The target is the transcription antitermination protein NusB from Alphaproteobacteria: MAAGDKAAGPAGQGRSTARLAAVQALYQIELSDAAIEAVIEEFLAHRIGREIEGAQYAEADREHFKWLVRNASERIDELDECLGGALDTGWSVSRLGALMRALLRAATIELMARPDIPARVVMNEYVELAGAFFSRREPAFVNAALDTLARRLRAGEFVSPDDAGGDVRSSAGR

The starting design is a 63-residue minibinder: RRNYSRSERLFIEFARLHNRLMFGDLDPEEREEIAEELLEVLSKLAEEDPDYYRWAIKIIFRI

Predicted complex (target, then binder):
Amino acid sequence: MAAGDKAAGPAGQGRSTARLAAVQALYQIELSDAAIEAVIEEFLAHRIGREIEGAQYAEADREHFKWLVRNASERIDELDECLGGALDTGWSVSRLGALMRALLRAATIELMARPDIPARVVMNEYVELAGAFFSRREPAFVNAALDTLARRLRAGEFVSPDDAGGDVRSSAGR
Amino acid sequence: RRNYSRSERLFIEFARLHNRLMFGDLDPEEREEIAEELLEVLSKLAEEDPDYYRWAIKIIFRI
């Protein structure tokens, strides 16, 4: 349905592309010795978009991408501590695969440091990415972890049990 | 339900398969099947999006 239209304004759509690219860049950074800024530059040149005349949308997309990669890379210890506390018993950040870790770190930094973006928007975007990257239990795992994180980091946005878990059908029947 | 471009879909599939090979709990038959699938995705990337193909190669060789 059309719930994403309001959240998917120019900045919102740009941020979705930025999130996909950021997860990919963080995956590369963890797997290689590539310098963070070199990875960012390569992505900006080839993957997030080339210069598009007159398009503020592309610029906002590129700025969010840079912000995500830099902040998730520079604050790993803080992110992993916060994320580790949100994982189910028996799980630790070190036991995650690198792609899952990249995804959850990006989501966590947005929840921690971007109060201007609603927690449920962040959660929905990264659960969607988890569904694109993984096909089995991983999206549910991501949803559970992010729900715990969001309730801790953004308690004021979660004042009712009806808000738990979000609504994938744009509130059409929930 | 996000609309991914063809190149984004291929790249997402590459990342999924590569992550399973490197970090998944696969038996030898599963590993061979996933490796074959990865090579097919790489072939499509090489044909359809050389920039993503070059990035995928960097991931494989950890460059």

Its first helix lies along the target's Leu20, Gln24, Tyr27, Leu99 and Phe133, while its third meets Gln28 and the stretch from Glu42 to Arg47. All structures and binding outcomes here are computer predictions, not measurements. Each mutant is built on, and compared with, the incumbent, the best design so far. Replaced residues are the binder's; the partners they touch are the target's.

Problem. Arg2 touches Ser16 and Glu128, Arg16 touches Phe133, His18 hydrogen-bonds to Tyr27, and Trp55 lies against Gln24, Gln28, Phe43 and Arg47. With tyrosine, valine, valine and aspartate in their respective places, is the binder predicted to hold more firmly?

Solution. No, less firmly. The model cannot place this mutant reliably. Exchanging a broad ring for a small, charged aspartate may hurt, but no replacement is tested alone.

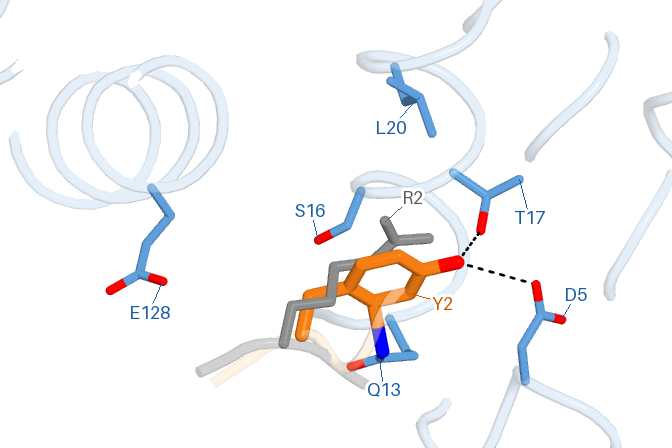
Tyrosine in place of Arg2 near target Ser16 and Glu128, with the old side chain gray, the new orange and target residues blue. Each close-up shows one of several predicted models, with close polar atoms joined by dashes; the description keeps to bonds found in a majority of the models.

Problem. Tyr4 rests on Leu20 and Ala132; Lys58 forms a salt bridge with Glu42. Are lysine in place of Tyr4 and threonine in place of Lys58 predicted to benefit engagement?

Solution. No, they are very detrimental, and no dependable pose emerges. Lysine probably suits that nonpolar patch less than a ring does.

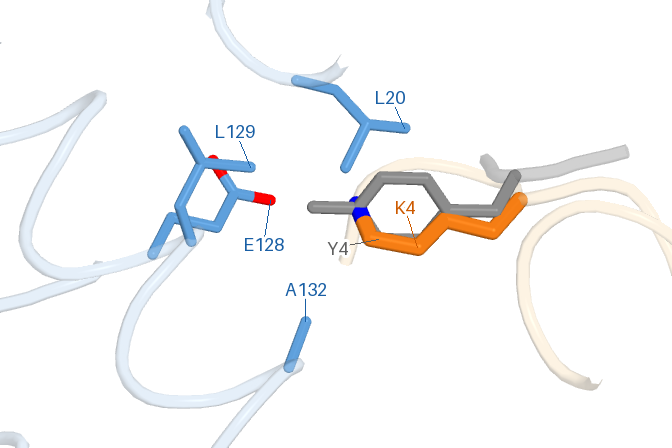
Lysine in place of Tyr4, with target Leu20 and Ala132.

Problem. Asn19 hydrogen-bonds with Tyr27 and the Leu99 backbone; Phe23 covers Leu31, Gly97 and Ala98. How do phenylalanine in place of Asn19, tyrosine in place of Phe23 and asparagine in place of Arg2 affect the computed favourability of binding?

Solution. It drops sharply, leaving the pose uncertain. One possible cause is that phenylalanine's side chain cannot form asparagine's hydrogen bonds.

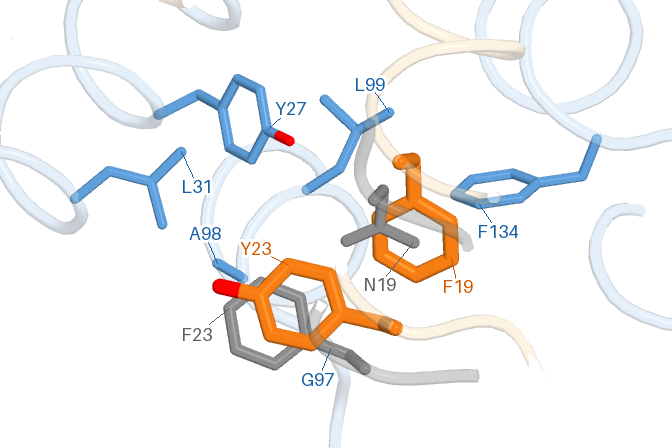
Phenylalanine and tyrosine in place of Asn19 and Phe23, with target Tyr27, Leu31 and Leu99.

Problem. Glu8 touches Leu20, Ile12 nestles against Leu20, Ala132 and Phe133, and Tyr52 meets Arg47. Would tyrosine, methionine and tryptophan in their respective places give a firmer predicted hold?

Solution. No, a weaker one, without a trustworthy pose. The longer or bulkier side chains may crowd the interface.

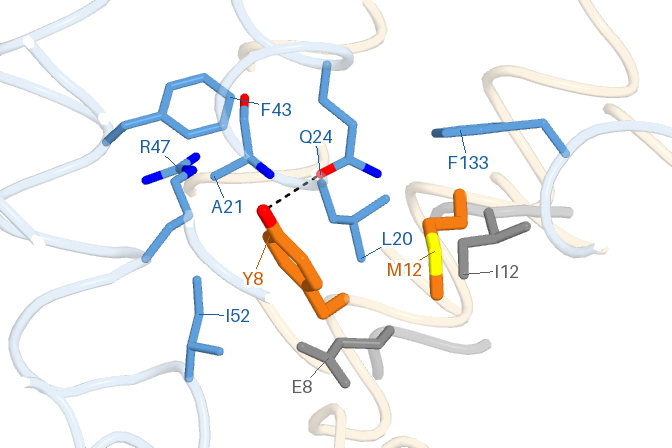
Tyrosine and methionine in place of Glu8 and Ile12, with target Leu20, Arg47 and Phe133.

Problem. Arg1 grazes Glu128, and Arg62 grazes Leu31, Ser32 and Asp33. Are phenylalanine in place of Arg1, lysine in place of Arg62 and leucine in place of the hydrogen-bonding Asn19 predicted to be beneficial?

Solution. No, they are highly detrimental, and placement is unreliable. The arginines contribute little contact, so suspicion falls on losing Asn19's amide.

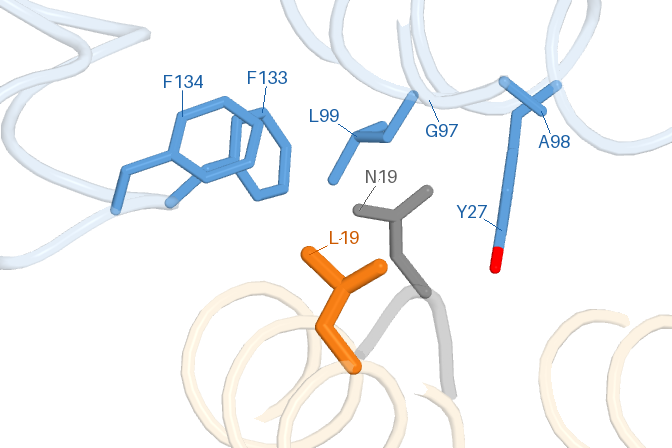
Leucine in place of Asn19, with target Tyr27 and Leu99.

Problem. Arg1 brushes Glu128, and Asp51, in the third helix, touches His46. How do serine in place of Arg1 and proline in place of Asp51 affect predicted favourability?

Solution. It goes up, and this mutant becomes the incumbent. Ser1 still brushes Glu128, Pro51 meets Glu42, and the binder's Trp55 leaves Gln24 and Phe43 to hydrogen-bond with Ser32. Proline may steady the helix's start while removing a negative charge near Glu42.

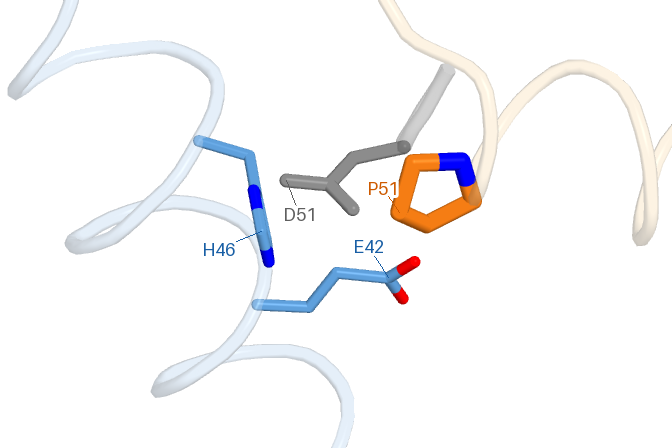
Proline in place of Asp51, with target Glu42 and His46, the old binder overlaid on the new pose.

Problem. Ala15 touches Leu99 and Phe133, Tyr52 meets Arg47, Trp55 now contacts Gln28, Leu31 and Ser32, and Arg62 has no steady partner. With leucine, phenylalanine, phenylalanine and glycine in their respective places, is the predicted hold firmer?

Solution. Yes, and all four are carried forward. Leu15 reaches Gln24, Tyr27 and Phe133; Phe52 keeps Arg47; Phe55 settles against Glu42, Phe43, His46 and Arg47; Gly62 makes only glancing contact. The binder's Arg2 and Glu8 gain salt bridges to Glu125 and Arg47, respectively. Better nonpolar fit is plausible, though credit cannot be divided.

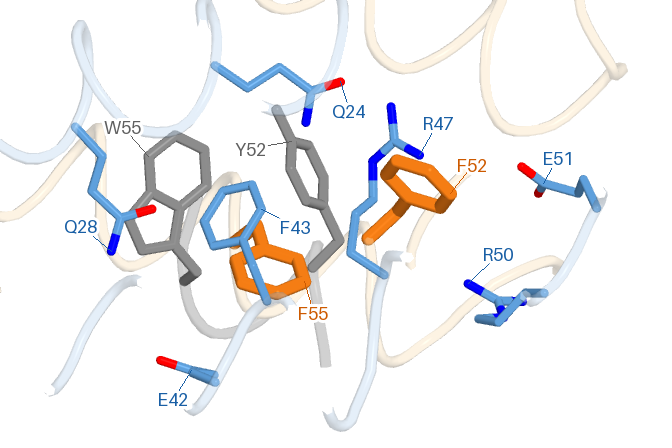
Phenylalanines in place of Trp55 and Tyr52, with target Phe43 and Arg47, the old binder overlaid on the new pose.

Problem. Phe52 leans on Arg47, and Lys58 pairs with Glu42. Are alanine in place of Phe52 and glutamine in place of Lys58 predicted to help engagement?

Solution. No, they are detrimental. Gln58 hydrogen-bonds to Gln28 and Glu42, but Ala52 loses steady contact, and the salt bridges gained by the binder's Arg2 and Glu8 disappear. Alanine seems too small to support Arg47.

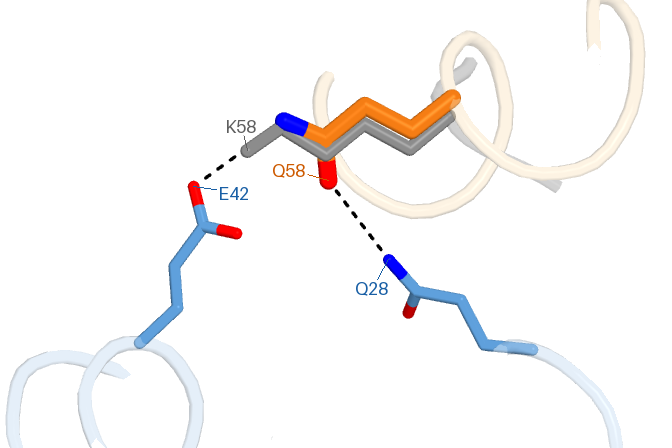
Glutamine in place of Lys58, with target Gln28 and Glu42.

Problem. Arg2 pairs with Glu125, Ile12 touches Leu20, Ala132 and Phe133, and Lys58 pairs with Glu42. How do asparagine, valine and glutamate in their respective places affect computed favourability?

Solution. It falls steeply, with no reliable pose. Removing both positive charges and adding a negative one probably suits these acidic partners poorly.

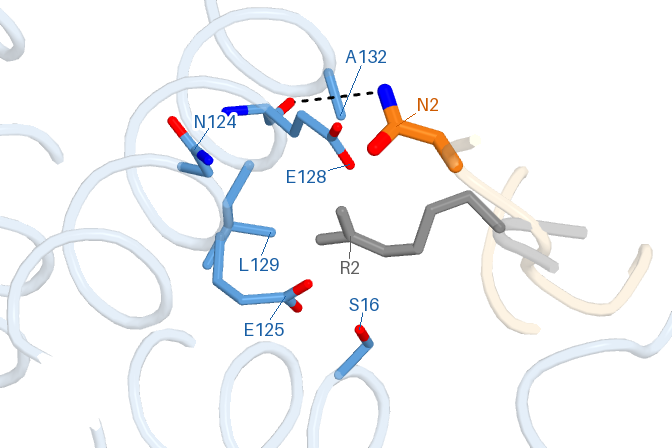
Asparagine in place of Arg2, with target Ser16, Glu125 and Glu128.

Problem. Ser7 has no steady partner, Asn19 bonds with Tyr27 and Leu99, and Lys58 pairs with Glu42. Would asparagine, valine and glutamate in their respective places tighten the predicted hold?

Solution. No, it is far looser, and the pose is unresolved. Lost hydrogen bonding and repulsion from Glu42 could each contribute.

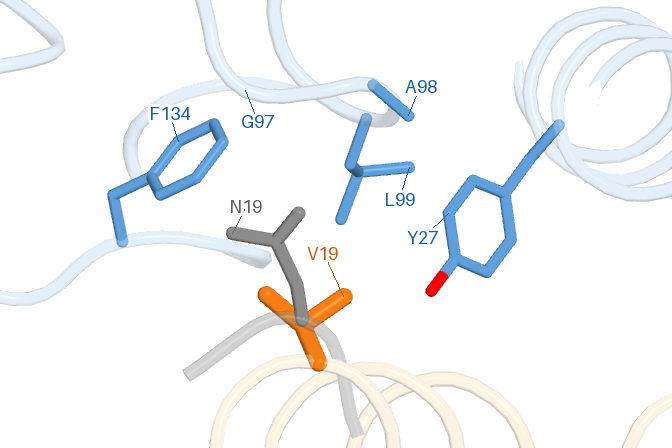
Valine in place of Asn19, with target Tyr27 and Leu99.

Problem. Arg2 pairs with Glu125, Asp49 pairs with Arg50, and Ile12 touches Leu20, Ala132 and Phe133. Are alanine, serine and threonine in their respective places predicted to be beneficial?

Solution. No, they are detrimental. Ala2 only skims Glu128, and Ser49 has no lasting contact. Thr12 trades Leu20 for a hydrogen bond to Gln24, apparently too little to offset the lost salt bridges.

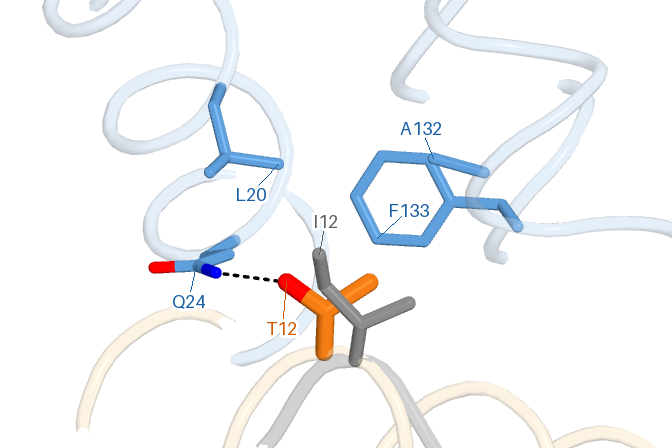
Threonine in place of Ile12, with target Leu20, Gln24 and Phe133.

Problem. Arg16 rests on Phe133, and Arg54 grazes His46. How do phenylalanine in place of Arg16 and histidine in place of Arg54 affect predicted favourability?

Solution. It goes down greatly. Yet Phe16 touches Phe133, Phe134 and Ser135, while His54 brushes Glu42. These contacts do not explain the decline.

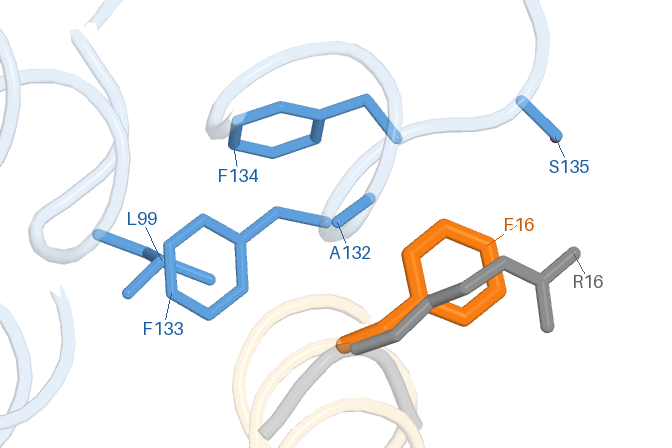
Phenylalanine in place of Arg16, with target Phe133, Phe134 and Ser135.

Problem. Phe52 leans on Arg47, and Ile59 on Tyr27 and Gln28. With alanine in place of Phe52 and valine in place of Ile59, is the predicted hold firmer?

Solution. No, much weaker. Both keep their partners, but the binder's Glu8 loses its Arg47 salt bridge, Asn19 its Tyr27 hydrogen bond, and Phe23 its Leu31 contact. Smaller side chains may loosen the surrounding fit.

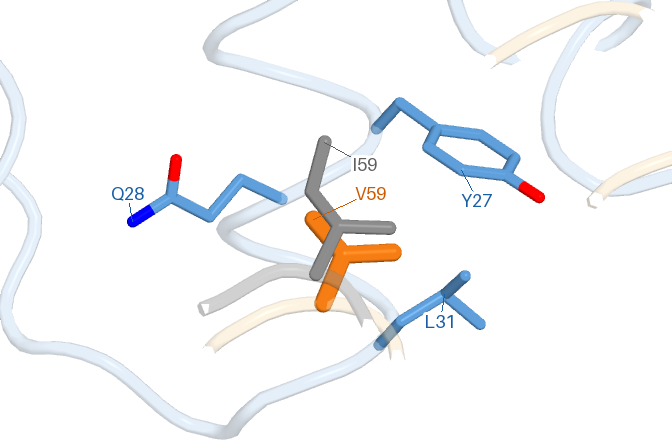
Valine in place of Ile59, with target Tyr27, Gln28 and Leu31.

Problem. Arg16 rests on Phe133, Ala46 in the second helix has no steady partner, and Lys58 pairs with Glu42. Are valine, lysine and arginine in their respective places predicted to benefit engagement?

Solution. Yes, and this mutant becomes the incumbent. Val16 keeps Phe133, Lys46 lacks a steady partner, and Arg58 merely brushes Gln28 and Glu42, so that salt bridge appears dispensable. The gain may come from the binder's opening loop, where Asn3 bonds backbone to backbone with Glu53 and Tyr4 reaches Ile52.

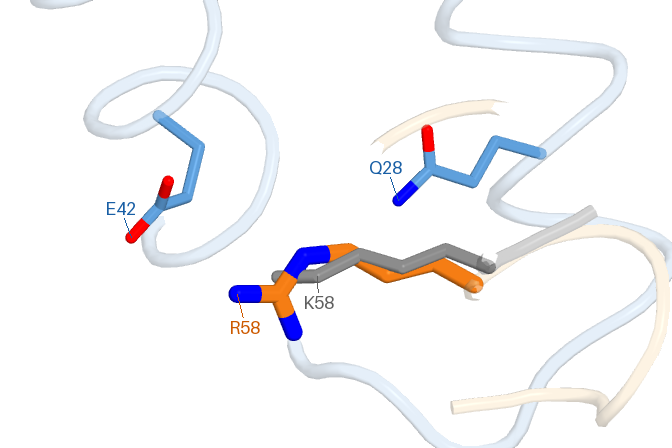
Arginine in place of Lys58, with target Gln28 and Glu42.

Problem. Glu8 pairs with Arg47 and hydrogen-bonds to Gln24, Phe52 lies on Arg47 and Arg50, and Arg58 brushes Glu42. How do tyrosine, leucine and glutamate in their respective places affect computed favourability?

Solution. It drops sharply. Tyr8 keeps the hydrogen bond but loses the salt bridge, Leu52 scarcely reaches Arg47, and Glu58 sits near the like-charged Glu42. Each could contribute.

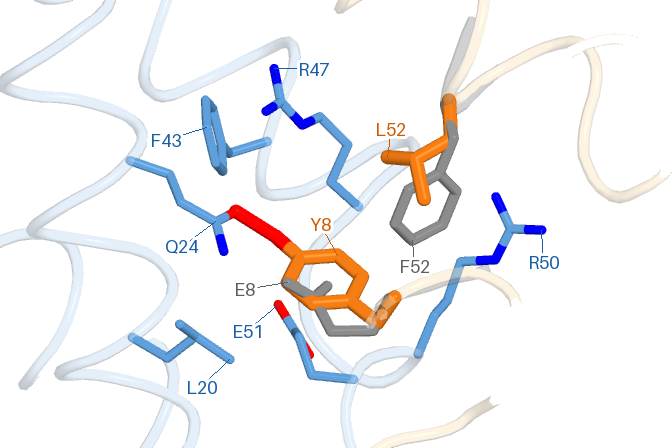
Tyrosine and leucine in place of Glu8 and Phe52, with target Gln24, Arg47 and Arg50.

Problem. Ile59 touches Tyr27 and Gln28; Phe61 has no steady partner. Would valine in place of Ile59 and leucine in place of Phe61 give a firmer predicted hold?

Solution. No, a far weaker one. Val59 keeps its partners and Leu61 gains none, but the binder's opening loop loses contacts with Arg50, Ile52 and Glu53. Both mutants with Val59 fare badly, suggesting that isoleucine's extra bulk matters.

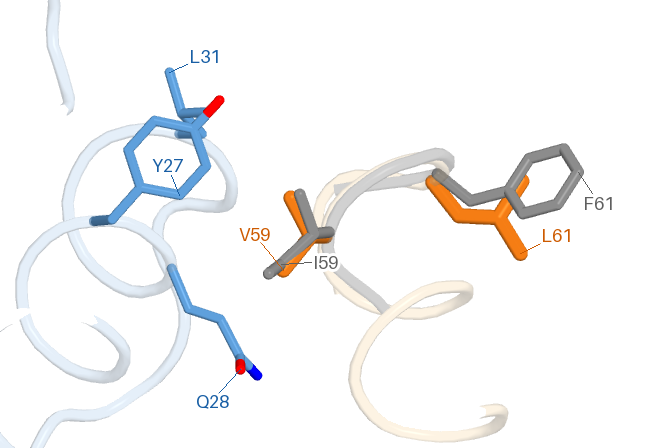
Valine and leucine in place of Ile59 and Phe61, with target Tyr27, Gln28 and Leu31.

The best design, predicted to bind far better than the start and with a confidently modelled interface, carries Ser1, Leu15, Val16, Lys46, Pro51, Phe52, Phe55, Arg58 and Gly62: SRNYSRSERLFIEFLVLHNRLMFGDLDPEEREEIAEELLEVLSKLKEEDPPFYRFAIRIIFGI

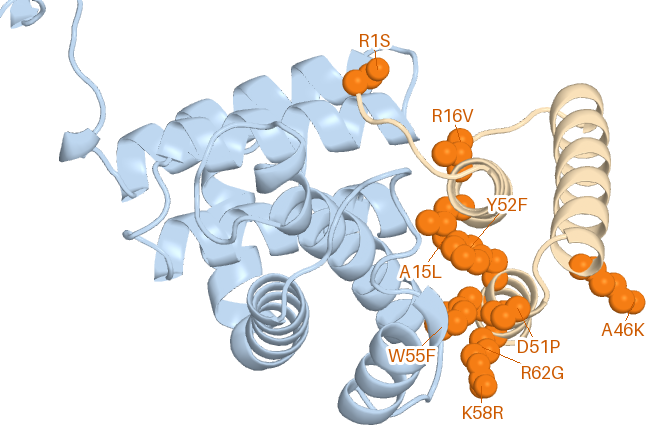
The final complex, with the target pale blue, the binder pale orange and side chains differing from the start as orange spheres.

For this target, the predictions favor a binder with nonpolar side chains at 12 and 16 against Phe133, at 15, 23 and 59 around Tyr27, and aromatic rings at 4 against Leu20 and at 52 and 55 beside Arg47. They favor keeping the binder's Asn19 for hydrogen bonding at Leu99, Arg2 for Glu125 and Glu128, Glu8 for Arg47, and Asp49 for Arg50. They disfavor nonpolar replacements at 19, glutamate at 58 near the target's Glu42, and smaller side chains than phenylalanine at 52 or isoleucine at 59. Because every mutant combines replacements, each preference remains an inference.